Scientist: The target is a bacterial ATP-dependent DNA ligase: MRGDWWKWKLDPLAVDAVLVYAQSGSGRRASLFTDYTFAVWHDGALVPFCKAYSGLTDAELAEVDRFVRAHTLERFGPVRAVTPELVFEIGFEGIARSRRHKSGVAVRFPRILRWRRDKQPEGADHLSALEVLLGA

The starting nanobody, numbered sequentially like the target, is: QVQLVQSGGGLVQAGGSLRLSCAASVRILLLISMGWYRQAPGKQRELVADIPDFIGTNYADSGKGRFTISRDNAKNTVYLQMNRLKPEDTAVYYCHARLMRRGLEDAWGQGTQVTVSS

In silico complex, binder last:
Amino acid sequence: MRGDWWKWKLDPLAVDAVLVYAQSGSGRRASLFTDYTFAVWHDGALVPFCKAYSGLTDAELAEVDRFVRAHTLERFGPVRAVTPELVFEIGFEGIARSRRHKSGVAVRFPRILRWRRDKQPEGADHLSALEVLLGA
Amino acid sequence: QVQLVQSGGGLVQAGGSLRLSCAASVRILLLISMGWYRQAPGKQRELVADIPDFIGTNYADSGKGRFTISRDNAKNTVYLQMNRLKPEDTAVYYCHARLMRRGLEDAWGQGTQVTVSS
Repeated sequence: MRGDWWKWKLDPLAVDAVLVYAQSGSGRRASLFTDYTFAVWHDGALVPFCKAYSGLTDAELAEVDRFVRAHTLERFGPVRAVTPELVFEIGFEGIARSRRHKSGVAVRFPRILRWRRDKQPEGADHLSALEVLLGA
Repeated sequence: QVQLVQSGGGLVQAGGSLRLSCAASVRILLLISMGWYRQAPGKQRELVADIPDFIGTNYADSGKGRFTISRDNAKNTVYLQMNRLKPEDTAVYYCHARLMRRGLEDAWGQGTQVTVSS
């Protein structure tokens, strides 16, 4: 069976998550929405758990920027809430309990591993996936 | 449906302080943002402060430096600490929250009167 030793070696710490907020970058990226907030499902609602800035190609950044501009649900100052349609695999180097974040977790060094164009937002992971990673 | 129950408010002299509280009927982790709006007589409702996760707090210029928004996740409660109140701060204050499912869903508190006398 493919992947058994991957499971045993374990734990690329990663989940599939939905883009929910975008903010313009700083400095040289100020013209593009490149600072992204990602969420997982819990009790039928999307719960933000991390913010990531890296992992997309320039072409992908431009495509996401066009999506953000076309699918803004609301503005919070410089930040846009976007229609929850785009799914990304988010990797991180560690996870711990956190009282500061509403999700109850904090992840270390999150980055976008890939754009999951093959997934609908309903196919993103749930908060329980993050809880499993905490328990490991 | 999300219900928001406000407390605090009342009459205070200029220069005084008040703390507004807003308790959510659901776990606060389900709310993508919470905040406060206010509406003075004859004016449109305006943002005072909000606290969307992972974005940092936003404050309207009228209260910046005097007002602080905070939350207690264990109590499902958000607070607005208002210091150095001015008569211009007189308004009905509304707690506001958003839930993200397939789009944004809004919830509003019942409103609380804040009156600042000179």

Colleague: All structures and binding effects here are computed predictions, not measurements.

Scientist: L30 in CDR1 rests against target H42 and D43. L30Y: keep or toss?

Colleague: Toss; predicted binding worsens. Tyrosine touches target H42 and V47 but not D43. The pose shifts and binder I28 and L29 lose contacts, suggesting the ring fits poorly.

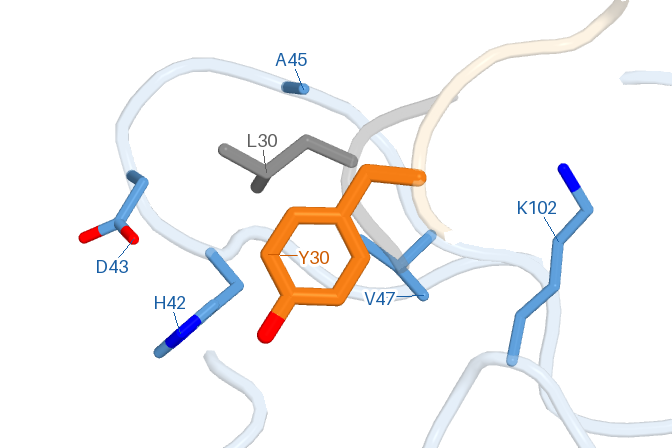
L30Y by target H42, D43, V47 and K102, with the old side chain gray, the new orange and the target blue. Only one of the repeated predictions is pictured each time, with dashes for its possible hydrogen bonds; only those that persist from model to model count as bonds in the text.

Scientist: N58 in CDR2 has no stable target contact. Is N58D enhancing, neutral or detrimental?

Colleague: Detrimental, in the prediction. Aspartate finds no partner either, while binder I32, D53 and F54 lose contacts. The effect is presumably indirect.

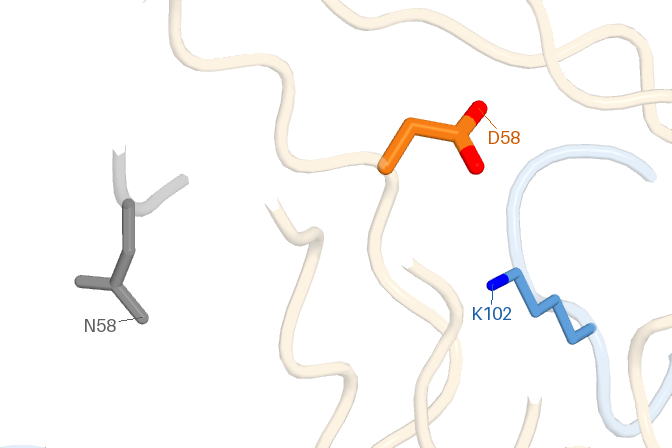
N58D and target K102, with the old binder overlaid on the new pose.

Scientist: L29 in CDR1 touches target H42, V47 and K102. Would L29Y make the binder better?

Colleague: Probably not; it looks worse. Tyrosine retains only K102, adding a backbone hydrogen bond. Its neighbors I28 and L30 also lose contacts, so its bulk may disturb the loop.

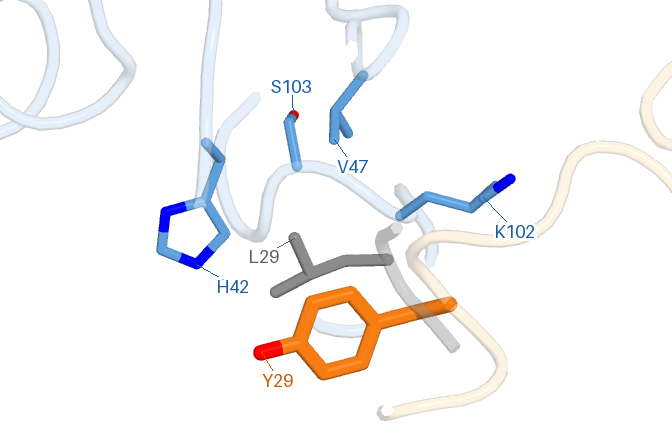
L29Y by target H42, V47, K102 and S103.

Scientist: P52 in CDR2 just grazes target Y21. How does P52T compare with the current lead?

Colleague: Predicted affinity matches closely. Threonine reaches target F76, perhaps offset by contacts lost elsewhere with target V20 and A45. The swap isn't kept.

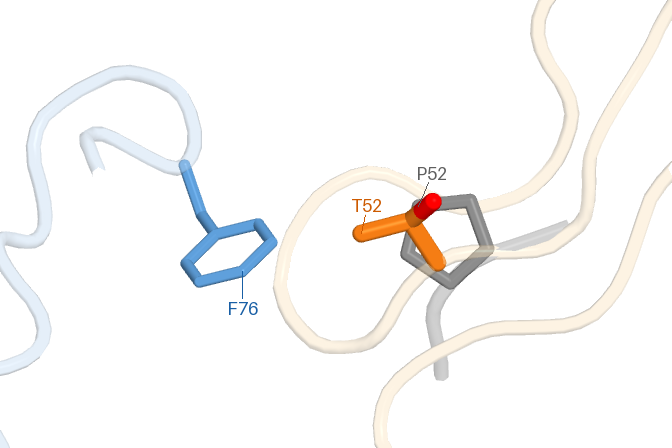
P52T and target F76, with the old binder overlaid on the new pose.

Scientist: L29P+N58T replaces the leucine on target H42, V47 and K102, and the unengaged asparagine. Is this mutant less sticky?

Colleague: Yes, as modelled. Proline touches only K102, and threonine has no lasting partner. Proline may constrain CDR1, but the two effects can't be separated.

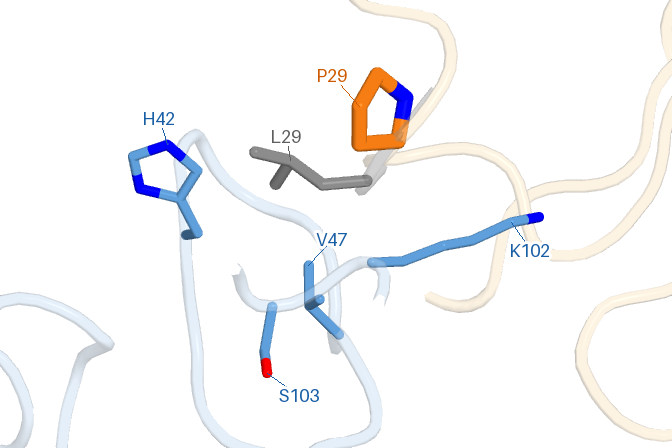
L29P by target H42, V47, K102 and S103.

Scientist: S33 in CDR1 brushes target Y21, F76 and K102, and G103 in CDR3 brushes target L73 and P84. S33N+G103D: keep or toss?

Colleague: Toss; predicted binding is far worse, and the binder can't be placed reliably. Either site may need a small residue, though there are no dependable contacts to check.

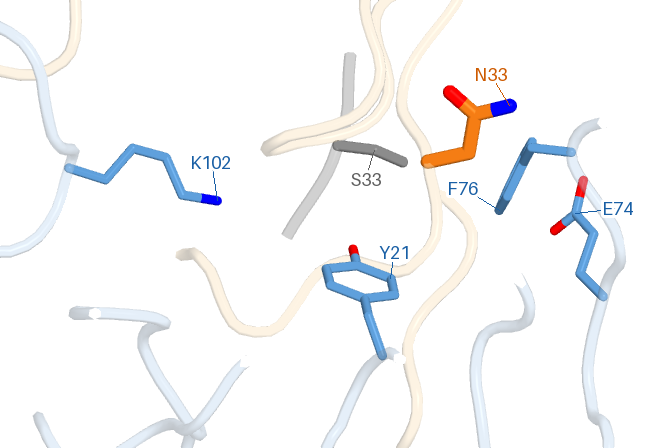
S33N with target Y21, E74, F76 and K102.

Scientist: In CDR2, F54 lies against target T37, P48, F49, C50 and H101, and I55 against target Y21 and V79. How would you classify F54L+I55F?

Colleague: Detrimental to computed affinity. L54 keeps only T37, while F55 keeps both partners. Giving up packing without finding a new surface may be the cost, but neither swap is isolated.

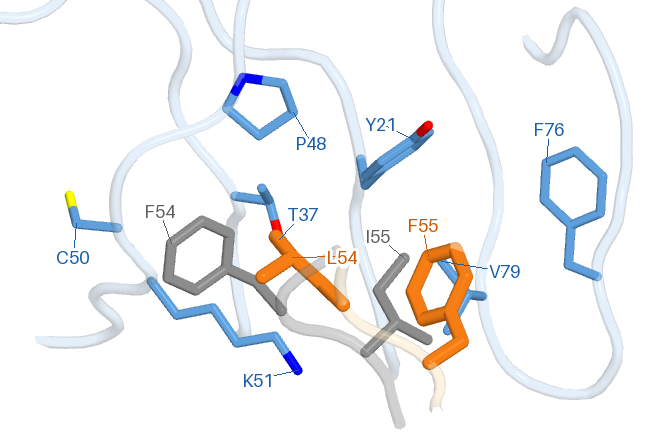
F54L+I55F among target Y21, T37, P48, C50, F76 and V79.

Scientist: L30 touches target H42 and D43, and L31's backbone hydrogen-bonds to target K102. Would L30R+L31I help?

Colleague: Probably not; it looks worse. I31 keeps that bond. R30 leaves H42, touches target A45, and makes a salt bridge and hydrogen bond with D43. These gains apparently don't cover the losses, which include binder R98's packing against target F76.

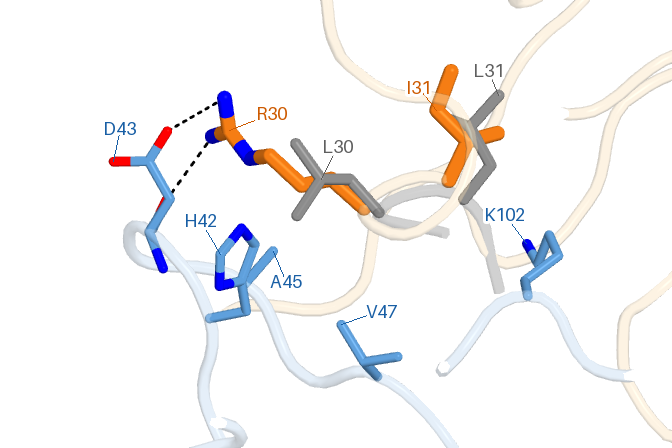
L30R+L31I by target H42, D43, A45 and K102.

Scientist: F54V alone removes the ring from the target patch around P48. How does it compare with the current lead?

Colleague: It outperforms it in predicted affinity and becomes the current lead. Valine sits on a different patch, target Y21, F76 and V79, which plausibly suits a compact hydrophobic side chain. Binder D53 also trades a hydrogen bond to target K102's backbone for a salt bridge with that lysine.

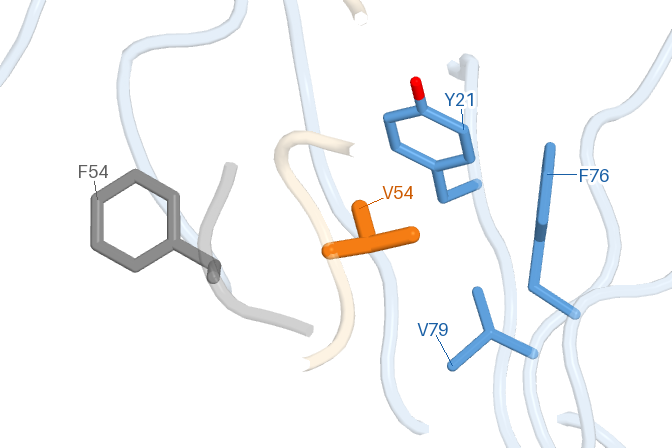
F54V by target Y21, F76 and V79, with the old binder overlaid on the new pose.

Scientist: L30 still touches target H42 and D43. R101 in CDR3 touches target G44 and A45, hydrogen-bonding to G44's backbone. Is L30V+R101Y less sticky?

Colleague: Yes, much less, by prediction. V30 touches only target V47, and Y101 lies against target W41 and G44 without the hydrogen bond. Either the lost leucine packing or the lost bond could be responsible.

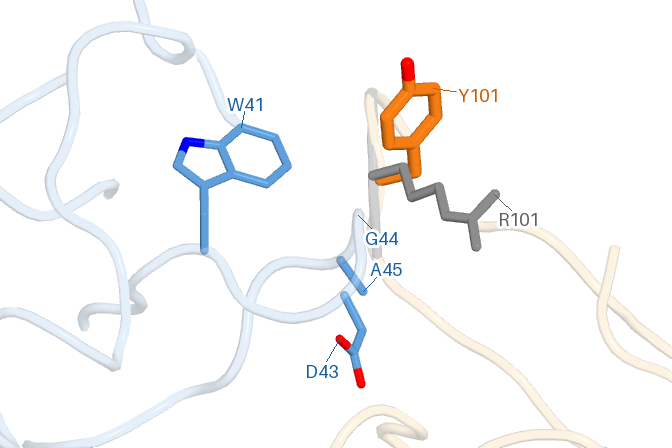
R101Y by target W41, D43, G44 and A45.

Scientist: L29S takes the leucine off target H42, V47 and K102. Keep or toss?

Colleague: Either; predicted binding is about the same, and the current lead stays. Serine keeps only K102, but binder R27 gains a hydrogen bond to H42 and a salt bridge with target D43, which may compensate.

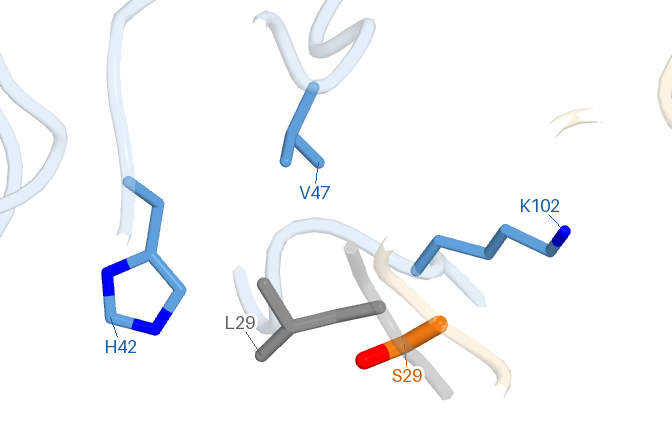
L29S by target H42, V47 and K102.

Scientist: L30A trims the side chain resting on target H42 and D43. Enhancing, neutral or detrimental?

Colleague: Detrimental, as computed. Alanine only skims the surface. Every mutant replacing L30 so far does worse, suggesting leucine's reach and shape suit this spot.

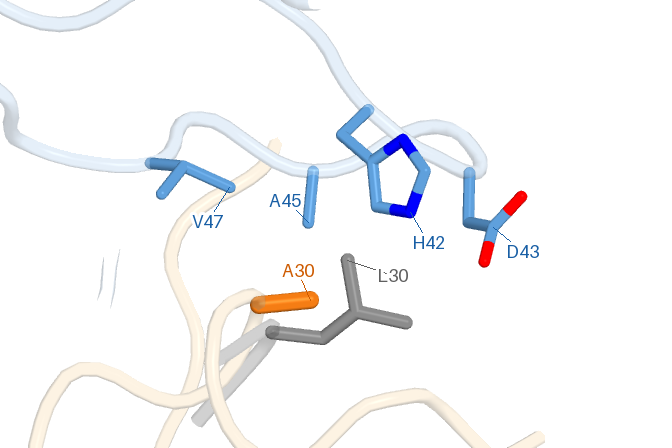
L30A by target H42, D43, A45 and V47.

Scientist: L104 in CDR3 leans on target L73. Would L104G improve the binder?

Colleague: Probably not; it looks far worse, with no trustworthy pose. Glycine removes the hydrophobic side chain and may also make the loop too flexible.

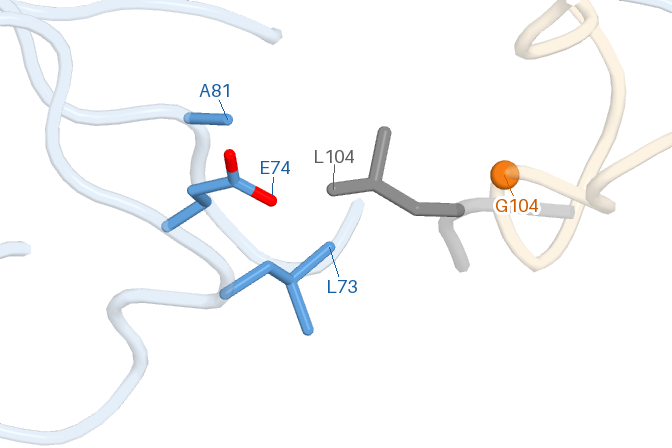
L104G overlaid on the earlier design's pose, with target L73, E74 and A81.

Scientist: I28 in CDR1 meets target K102 through packing and a backbone hydrogen bond. How does I28L compare?

Colleague: It closely matches the current lead in predicted affinity and isn't adopted. Leucine keeps the bond but loses the packing, which therefore seems to matter little.

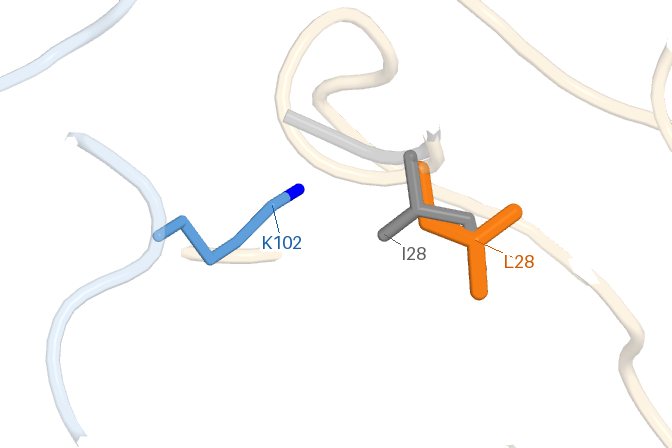
I28L beside target K102.

Scientist: P52 now has no consistent contact, and L104 touches target L73. Is P52N+L104Y less sticky?

Colleague: No, it's predicted to be stickier, and both swaps join the current lead. N52 touches target F76. Y104 spans target L73, E74 and A81 and hydrogen-bonds to E74. A ring with a hydroxyl plausibly suits this partly nonpolar, partly charged surface, though neither swap can take sole credit.

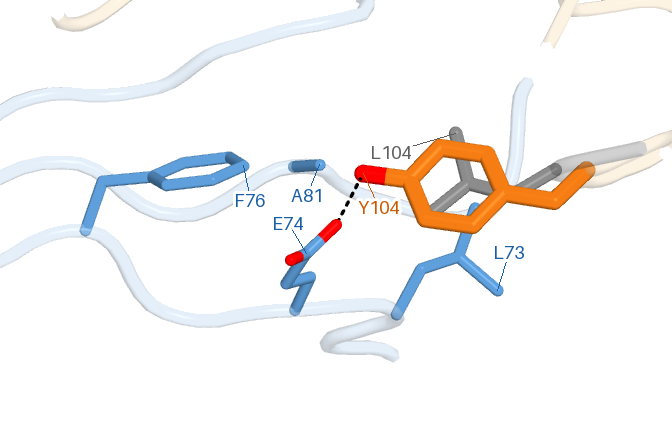
L104Y by target L73, E74, F76 and A81.

Scientist: I32 in CDR1 now only grazes target Y21 and K102, while Y104 covers target L73, E74 and A81. I32Q+Y104D: keep or toss?

Colleague: Toss; predicted binding drops sharply, and no reliable complex emerges. Aspartate would remove the ring and put negative charge near E74, although glutamine may contribute too.

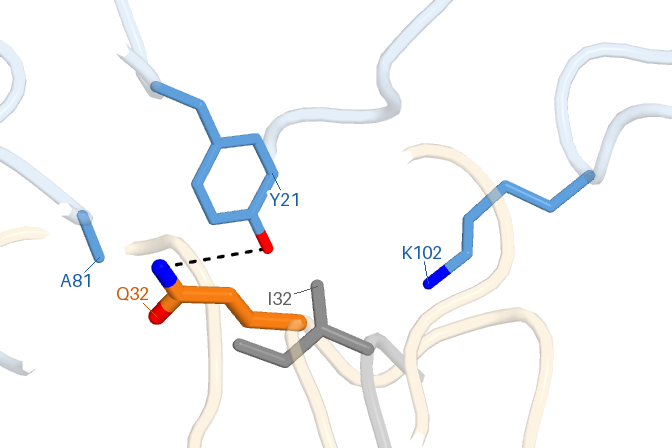
I32Q with target Y21, A81 and K102.

Scientist: D53 in CDR2 lies against target K102 and forms a salt bridge with it. How would you classify D53W?

Colleague: Strongly detrimental to modelled affinity. Tryptophan touches target P48 and K102 but can't pair charges, and binder V54 loses target F76 and V79. Both the missing charge and the added bulk probably hurt.

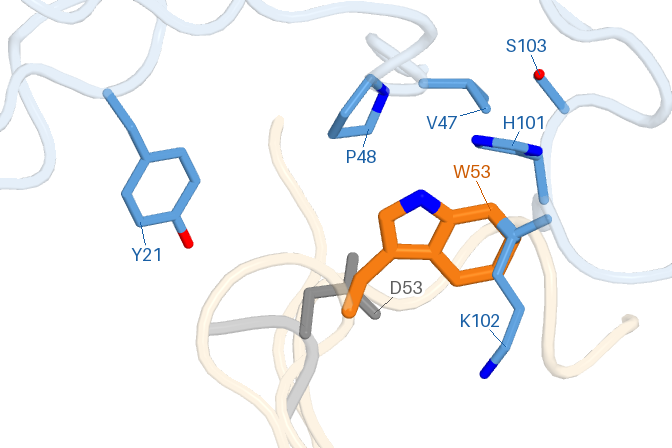
D53W among target Y21, P48, H101 and K102.

Scientist: R102 in CDR3 forms a salt bridge with target E122. Would R102K be better?

Colleague: Probably not; it looks unchanged, so arginine stays. Lysine only brushes target T83, P84 and E122, suggesting the bridge adds little, at least while the positive charge remains.

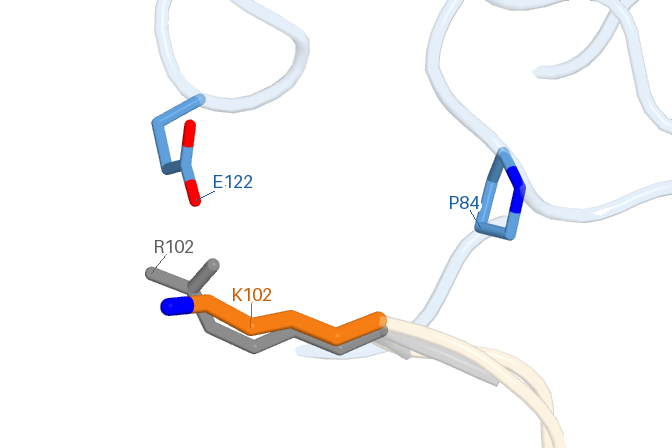
R102K by target P84 and E122.

Scientist: Which design is best overall?

Colleague: F54V+P52N+L104Y, predicted to bind far better than the start, with a confidently modelled interface: QVQLVQSGGGLVQAGGSLRLSCAASVRILLLISMGWYRQAPGKQRELVADINDVIGTNYADSGKGRFTISRDNAKNTVYLQMNRLKPEDTAVYYCHARLMRRGYEDAWGQGTQVTVSS

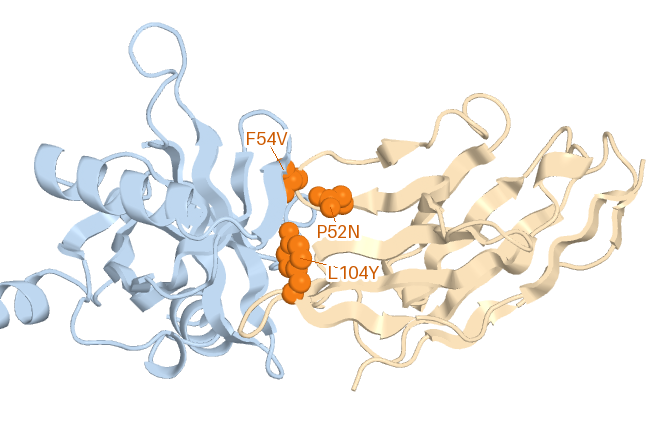
The final complex, with the target pale blue, the binder pale orange and the changed side chains as orange spheres.

Scientist: What does this target want from a binder?

Colleague: In CDR2, the predictions favor compact, hydrophobic V54 on target Y21, F76 and V79, with N52 and I55 also on F76, and acidic D53 paired with target K102. In CDR1, they favor leucine at 30 against target H42 and D43, while L31's backbone holds K102.

In CDR3, they favor a large side chain at 104 over target L73, with tyrosine also bonding to E74. Binder M100 packs against target L46, L73 and P84 and pairs backbones with L46, and binder R98 bridges to E74, though no swap tests either. Binder R101 bonds to target G44's backbone.

I28L, L29S and R102K appear tolerated. The predictions argue against tyrosine at 29, replacing L30, tryptophan at 53, aspartate at 58, glycine at 104, and the pairs S33N+G103D and I32Q+Y104D.